A minibinder for a Roadblock/LAMTOR2 domain protein, one round of mutations at a time

The binder in this story covers a surface with two faces: a helix that offers a tryptophan and a methionine among polar residues, and a neighbouring strand that leaves its backbone open for pairing. A loop joins them. The target is a Roadblock/LAMTOR2 domain-containing protein from Archaeoglobales, and the binder is a minibinder of 72 residues.

Target sequence: MISDVSKILKKILAIDGVIMSALYRIDGEILCAKTNVSSREVLTALYWLENQIKEMLYQISSRDLDEARFKFGKIVIILFPASKTTVIGVMIDEEASKYKIEIDIKTMCRKIGKLVSSF
Starting binder: MTREELKKFAEKQLKSFAEDLEKEGFEVIEQEEIPVSDNGVTVKQMVRLKNPDNEDEVIDIIITLTLKKYKN

A model of the two together, with the target as the first chain:
Amino acid sequence: MISDVSKILKKILAIDGVIMSALYRIDGEILCAKTNVSSREVLTALYWLENQIKEMLYQISSRDLDEARFKFGKIVIILFPASKTTVIGVMIDEEASKYKIEIDIKTMCRKIGKLVSSF
Amino acid sequence: MTREELKKFAEKQLKSFAEDLEKEGFEVIEQEEIPVSDNGVTVKQMVRLKNPDNEDEVIDIIITLTLKKYKN
């Protein structure tokens, strides 16, 4: 259910250092997205990373990837497969890319994966 | 897929990204594979570019791809 997914994406966004959380369909459609900050650095990173995210959406699902990471300047985007047709993206500040925070993010991503796979 | 296939895929993606930036005037000054120790399930590639508007500014683009672990 999209409303339940939205609640989890908001919880991910509330983690310190998380700038954006989103659920993508592998064709590029954004099903749900949450963001905190719209700085020029973040907007620049999104502009340059948009095509790479779109190209990777199909590949992460079809090639048995566990994750894909893109670092551009101080911004890190991590893509996680959620289902065969959906991918979760999380954008974080490089300094917040600590092992402990990523475990919490992965746990929430698994919850989203269960929700979207049941429909 | 094999680690070599994953490596070539990562190189291709990073090259595409660097080409987009070169069209805007960025200059690639270094590209390399960063070693990882993960039983051949992770590949890490970096390209380093010089900002055309600030010659002292260097931008690193890093892609890291991790395969799902299999159990047989």

At the start, the binder's third strand ran along the target's strand, with backbone hydrogen bonds from I62 to the target's K71, T64 to R69 and T66 to D66 and E67. Binder residues I59 and I61 met F72, I63 met F70, and L65 met M56 and A68. The binder's first helix lay over the target's helix, with F17, L21 and E24 around W48. M1 and K68 sat by the loop at R63 to D66.

Structures and outcomes alike come from a computer model, and no experiment has tested them. Each round made several mutations at once in the best design so far, the parent.

Round 1 combined Q13K, L21Q, I61Q and T66K. The result was a poorer predicted binder than the parent, which stayed in place. On the helix, K13 gave up M56 for a salt bridge with the target's E55, while Q21 lost both W48 and F72. On the strand, Q61 moved from F72 to W48. K66 kept its backbone bonds and touched E67, but came near the target's K106, another positive charge. Polar glutamines probably suit the aromatic W48 and F72 less well than leucine and isoleucine.

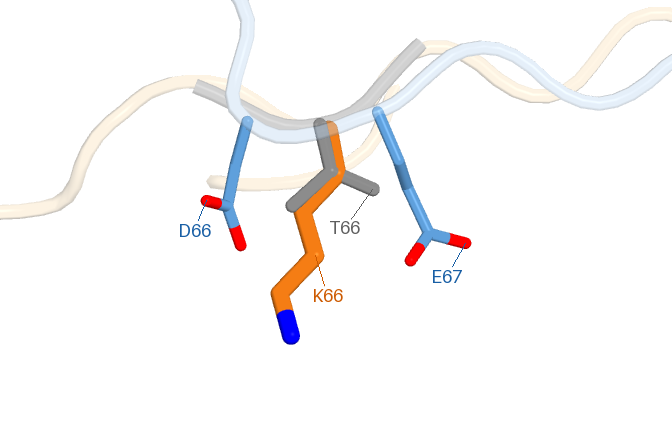
T66K on the binder, with the old side chain in gray, the new one in orange and the target's D66 and E67 in blue. The close-ups each come from a single predicted structure, whose polar contacts are dashed; a bond that most other predictions lack is treated as absent in the text.

Round 2 brought S16Y, F17Y, I62V and Y70D. This was also a poorer predicted binder, and the parent was kept. Y17 lost W48, L49 and F72, holding Q52 and picking up F70. Y16 made the same slight contact with Q52 and E55 as the serine had, V62 kept its pairing with K71, and residue 70 touched nothing either way. The tyrosine's added hydroxyl may fit poorly at 17, where the phenylalanine had mostly apolar neighbours.

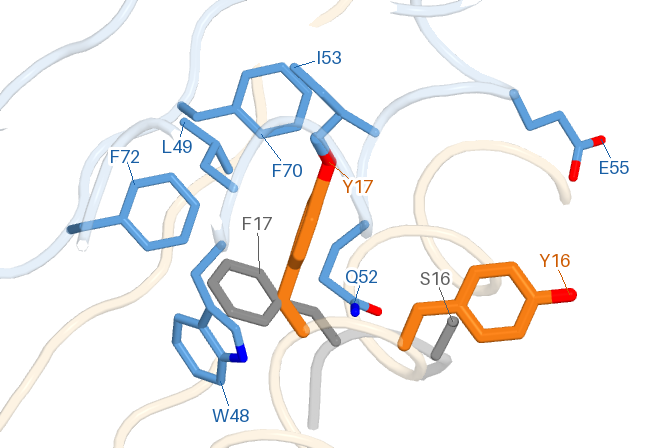
F17Y and S16Y on the binder's first helix, near the target's W48, Q52, E55, F70 and F72.

Round 3 tried L6A, F17L and K68P. It gave a better predicted binder and became the new parent. L17 kept W48 and Q52 but let go of L49 and F72. P68 lost the backbone hydrogen bond to D64 and touched only that residue, and A6 lost a marginal contact with the target's L65. M1, meanwhile, settled against Q59, D64 and L65. Most of the listed changes are losses, so the contacts don't really explain the gain, and the three mutations can't be separated.

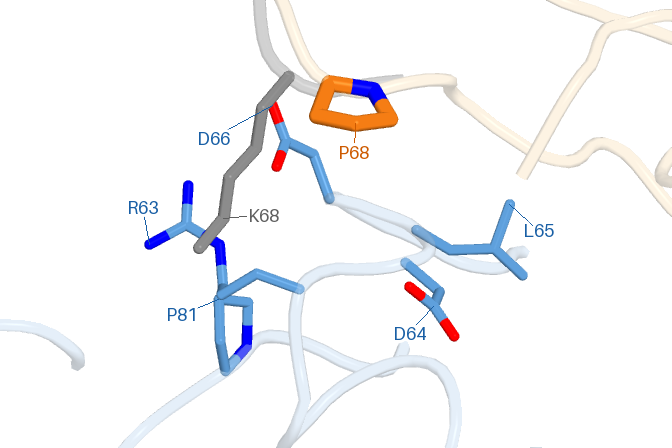
K68P in the binder's loop, beside the target's R63, D64, L65 and D66.

Round 4 combined M1I, L21I, I63E and T66S. It was a far poorer predicted binder, and the parent stayed. The model could not place this variant reliably, so there are no new contacts to read. In the parent, M1 touched Q59, D64 and L65, L21 lay on W48, I63 faced F70, and T66 paired with D66 and E67. The likeliest culprit is I63E, which puts a charge where an apolar side chain met an aromatic ring.

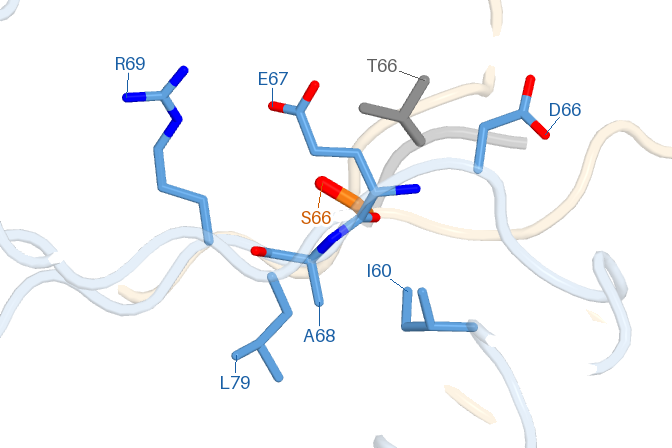
T66S laid onto the earlier design's pose, near the target's D66, E67, A68 and R69.

Round 5 tested F26W, G40I and T66I. The prediction came out level with the parent, which was retained. W26, in a loop that had been clear of the target, now reached W48. I66 kept the backbone bonds and the contact with E67, and I40 touched nothing. Around them, I59 gained W48, while E24 exchanged its contact there for a hydrogen bond to Y47, and M1 lost D64. Those gains and losses may simply have offset each other.

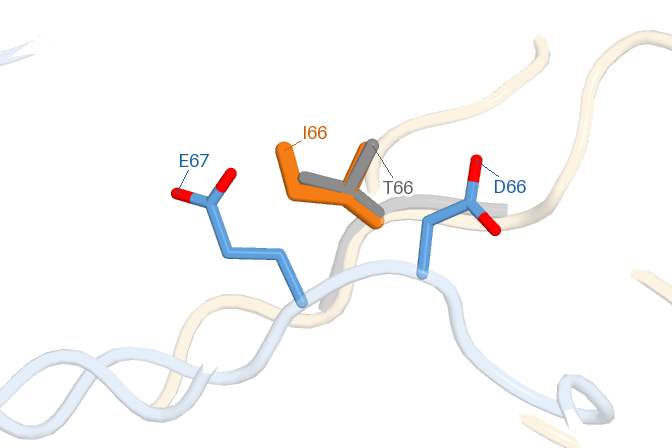
T66I on the binder's third strand, with the target's D66 and E67.

Round 6 made Q13D, I62E, T66K and K69R. It was a far poorer predicted binder, so the parent held. D13 left Q52 and E55 for a salt bridge with R63. K66 formed a salt bridge with E67, but sat close to the positive R69. E62 kept its backbone bond to K71 and lost its side-chain contact there, while R69 of the binder still only grazed D66. The new charge pairs apparently didn't repay what was lost, though no single mutation can be blamed.

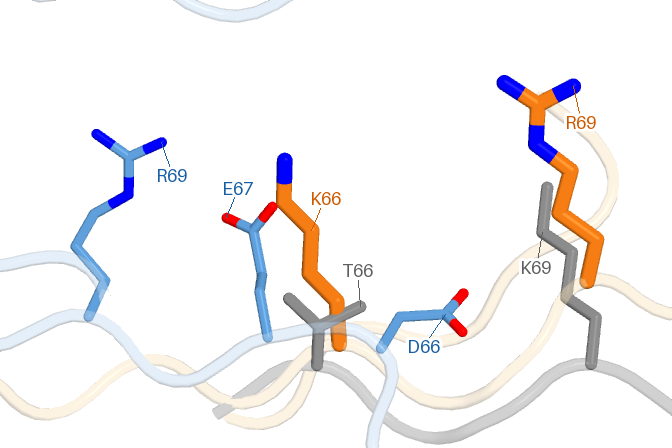
T66K and K69R on the binder, near the target's D66, E67 and R69.

Round 7 joined K15T, E24A, T66I and L67V. This was a better predicted binder, and it became the parent. A24 still rested on W48, now without a charge beside that aromatic residue, which may help. I66 kept its backbone bonds and touched D66 as well as E67. V67 made the same light contacts as leucine, T15 faced away from the target, and D60 gained a backbone bond with G73. T66I had left round 5 level, so it can't be given the credit alone.

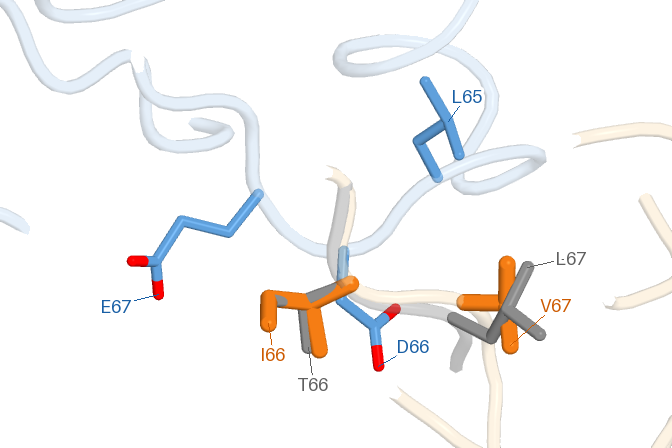
T66I and L67V on the binder, beside the target's L65, D66 and E67.

Round 8 introduced T64D, L65R, I66N and P68S. The outcome was a far poorer predicted binder, and the parent stayed. Again the model gave no dependable placement. The parent's L65 had been sitting among the target's M56, L65 and A68, an apolar pocket where arginine's charge is probably unwelcome. T64 had paired with R69, I66 with D66 and E67, and P68 had touched D64 and D66, so the whole end of the strand was altered at once.

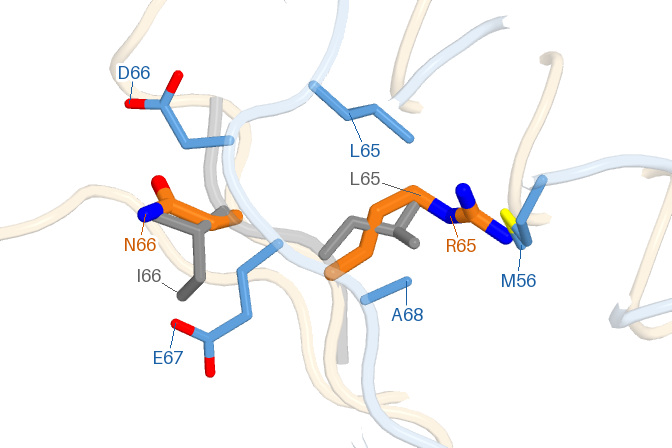
L65R and I66N laid onto the earlier design's pose, near the target's M56, L65, D66, E67 and A68.

Round 9 put together S16N, D20T, I62A and Y70S. It was a far poorer predicted binder, leaving the parent in place. A62 held its backbone bond to K71 but was too short to keep the side-chain contact, a plausible part of the loss. T20 settled on W48, N16 still only brushed Q52, and S70 lost a faint touch on R63.

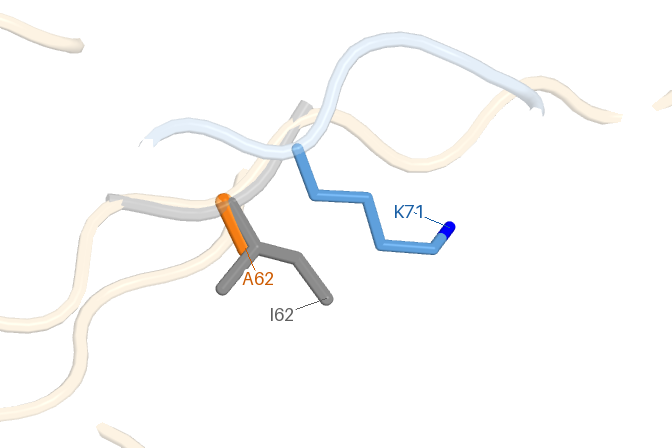
I62A on the binder's third strand, with the target's K71.

Round 10 carried L17I, L21Q, A24F and L65N. The model rated it a far poorer predicted binder, and the parent was kept. N65 lost M56 and A68, keeping only the target's L65. I17 swapped W48 for F70, Q21 replaced its contact with a hydrogen bond to W48's backbone, and F24 stayed on W48. M1 also lost its backbone bond to D64. A polar asparagine probably suits the apolar spot at M56 and A68 badly, but it was one change of four.

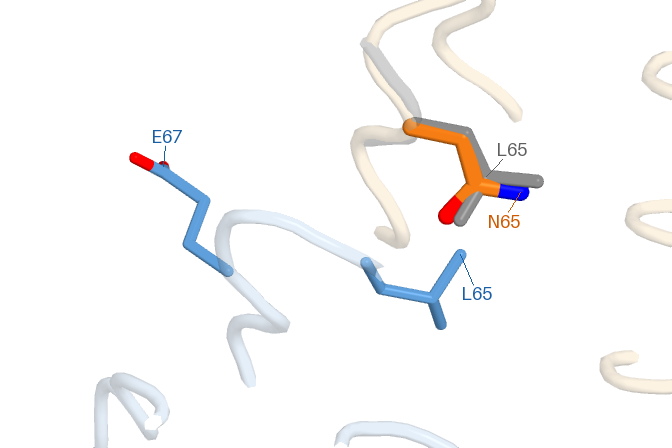
L65N, with the old binder laid onto the new pose, near the target's L65 and E67.

Round 11 tried L17V, E27K, Y70D and K71N. It came out about even with the parent, which was not replaced. V17 is smaller than leucine but still apolar, and it held both W48 and Q52. Residues 27 and 71 were away from the target before and after, and D70 lost only a faint touch on R63. S16 gained a hydrogen bond to Q52.

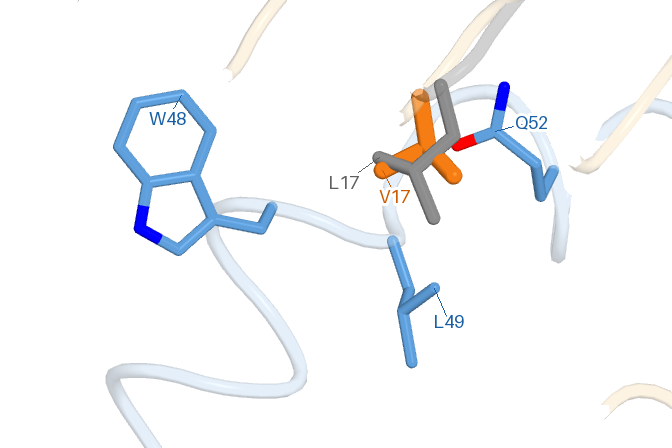
L17V on the binder's first helix, with the target's W48, L49 and Q52.

Round 12 consisted of K50Q, I66T, V67L and P68K. It was a poorer predicted binder, and the parent stayed. K68 formed a salt bridge with D64 and touched L65 and D66. T66 kept its backbone bonds but lost its contact with E67, and M1 lost Q59 and its backbone bond to D64. L67 touched the target as lightly as valine had, and residue 50 not at all. The loss at M1 may have outweighed the new salt bridge.

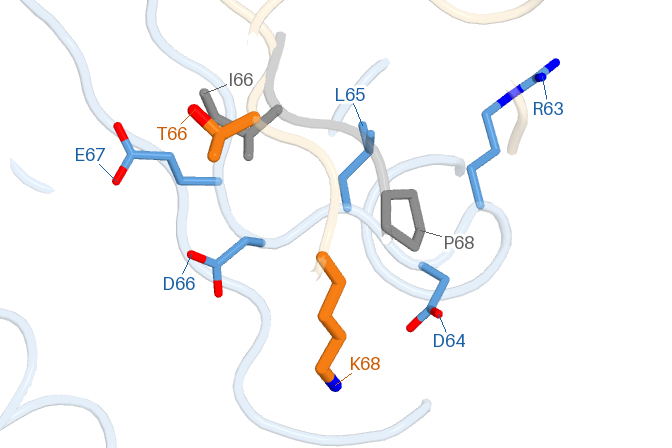
I66T and P68K on the binder, near the target's R63, D64, L65, D66 and E67.

Round 13 combined M1K, L21M and I61D. It proved a far poorer predicted binder, so the parent remained. No reliable placement came out. In the parent, M1 lay against Q59, D64 and L65, L21 on W48 and I61 on F72. Aspartate's charge facing the aromatic F72 is the most likely problem.

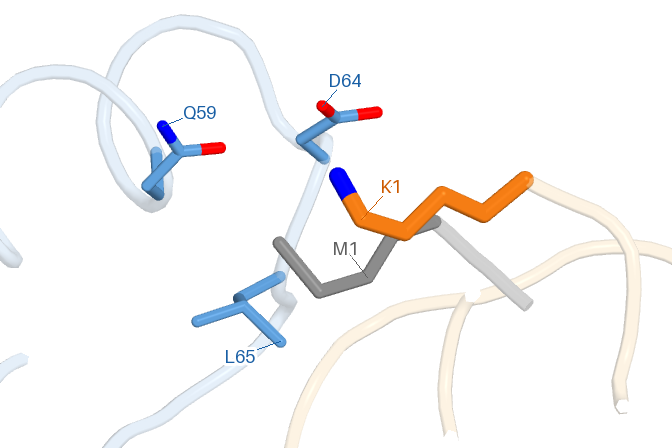
M1K laid onto the earlier design's pose, with the target's Q59, D64 and L65.

Round 14 made L17N, I62L and Y70F. It was a far poorer predicted binder, and the parent was retained. This variant couldn't be placed reliably either. L17 had rested on W48 and Q52, so polar asparagine is a likely cause, but I62L also changed the residue paired with K71.

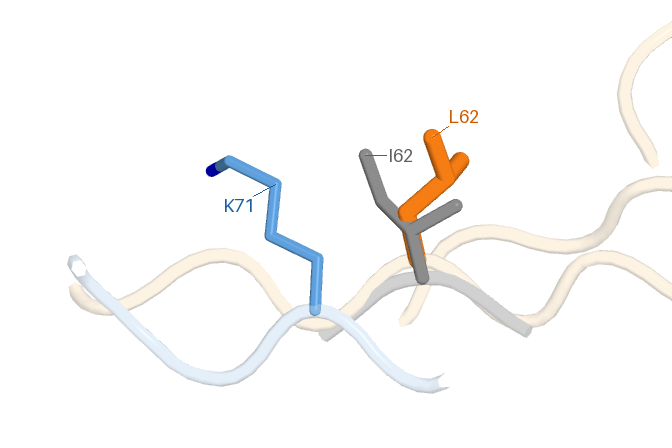
I62L on the binder's third strand, near the target's K71.

Round 15 brought S16H, L17T, I62V and V67R. The result was a far poorer predicted binder, and the parent stayed. T17 gained a hydrogen bond to Q52 but lost W48, probably a bad trade for a small, polar side chain. V62 kept every contact with K71, while H16 and R67 made only the light contacts seen before.

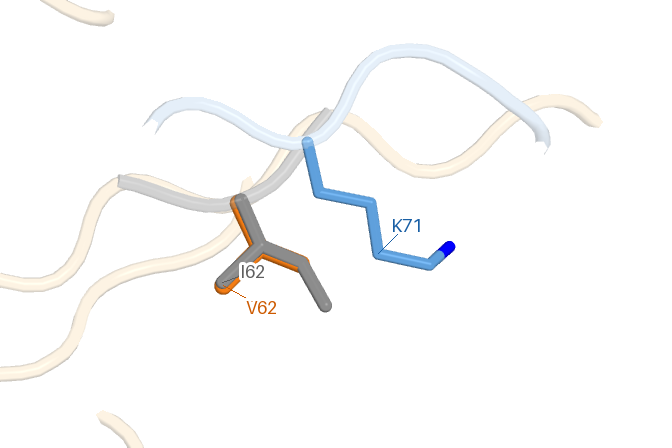
I62V on the binder's third strand, with the target's K71.

Round 16 tested L17V, V36T and P68K. It was a far poorer predicted binder, and the parent held. K68 regained a backbone bond to D64, yet M1 lost its own, T64 came off R69 and L65 came off M56. V17 kept W48 but not Q52, and residue 36 never met the target. L17V had been harmless in round 11, so the trouble more likely lies with its companions or the combination.

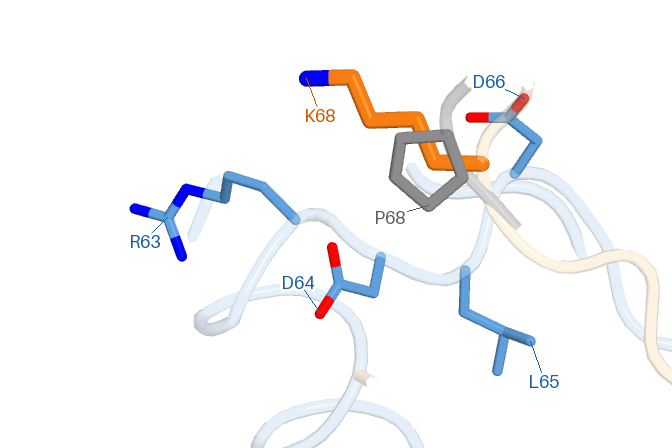
P68K in the binder's loop, near the target's R63, D64, L65 and D66.

Round 17 joined I29L, S37G, V67L and P68K. It was a poorer predicted binder, and the parent was kept. K68 touched D64, L65 and D66, and L67 touched L65. M1, however, shifted to R63, losing Q59 and its bond to D64. Residues 29 and 37 lay off the interface. As in round 12, the larger side chains at 67 and 68 may have crowded M1.

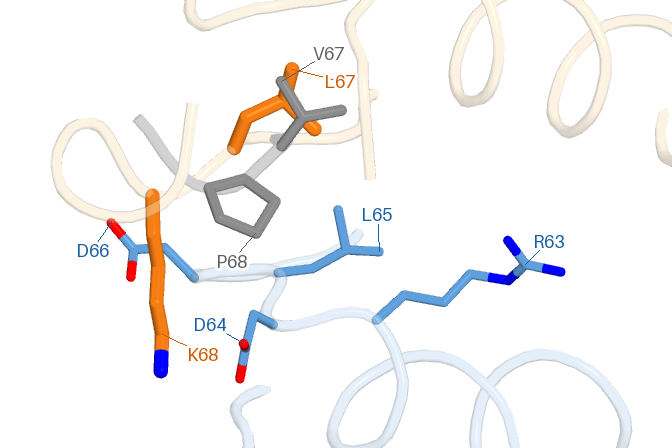
P68K and V67L in the binder's loop, with the target's R63, D64, L65 and D66.

Round 18 made I59N, D60W, I62Q and I66R. It was a far poorer predicted binder, and the parent stayed. N59 lost F72, and Q62 kept only its backbone bond to K71. W60 held its bond to G73 and touched K71. R66 kept its contacts with D66 and E67, but came near K106, a like charge. Losing two apolar contacts on one strand probably hurt.

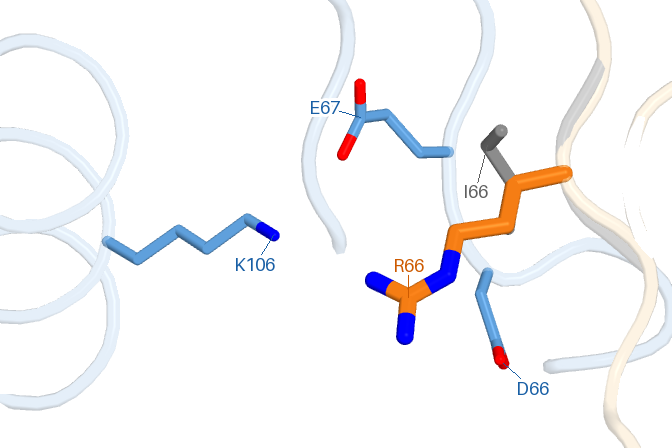
I66R on the binder's third strand, near the target's D66, E67 and K106.

Round 19 combined M1L, S16N and I63Y. It was a poorer predicted binder, so the parent was not replaced. L1 kept D64 and L65 but lost Q59. Y63 stayed on F70 and gained a hydrogen bond to Q52, and N16 lost its light touch on that residue. The contacts don't clearly explain the drop.

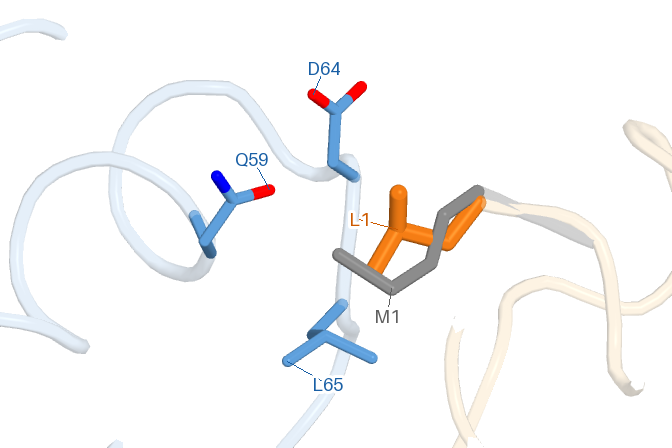
M1L at the start of the binder, with the target's Q59, D64 and L65.

The best design of the run was therefore the one from round 7, carrying L6A, K15T, F17L, E24A, T66I, L67V and K68P. It is a far better predicted binder than the start.

Final binder: MTREEAKKFAEKQLTSLAEDLEKAGFEVIEQEEIPVSDNGVTVKQMVRLKNPDNEDEVIDIIITLIVPKYKN

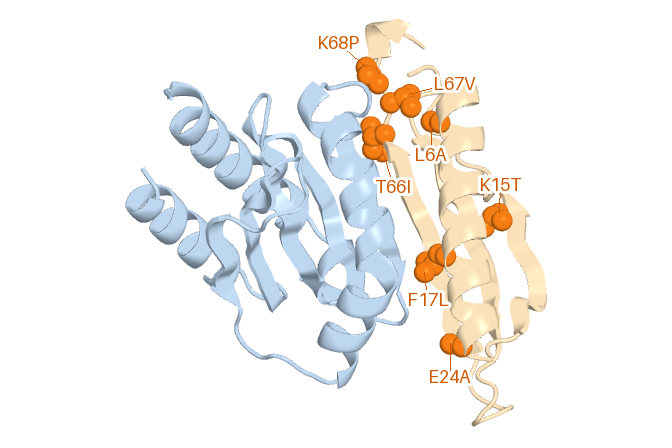
The whole final complex, with the target in pale blue, the binder in pale orange and the side chains that differ from the start as orange spheres.

What do the predictions favor against this target? First, a strand that pairs with the target's strand from D66 to G73, carrying apolar side chains. Binder residues I59 and I61 meet F72, I63 meets F70, and L65 fills the spot by M56 and A68. Polar or charged replacements at these four positions appeared only in poorer designs. At 62, isoleucine is the safe choice: every substitute, even valine, came in a losing set, though never alone. At 66, isoleucine was level once and part of a better design once, while lysine, serine, asparagine, threonine and arginine all came in losing sets.

Second, the helix wants modest apolar side chains over W48: leucine at 17 and 21, alanine at 24. Valine at 17 was tolerated once, but tyrosine, asparagine and threonine there came with losses.

Third, the loop end favors M1 against Q59, D64 and L65, with proline at 68. Lysine at 68 appeared in three poorer designs, despite a salt bridge in one of them.

The main thing to avoid is trading apolar contact for charge. New salt bridges to E55, R63, E67 or D64 never came with a better prediction. Since mutations were made in groups, these are leanings, and single changes would be the way to test them.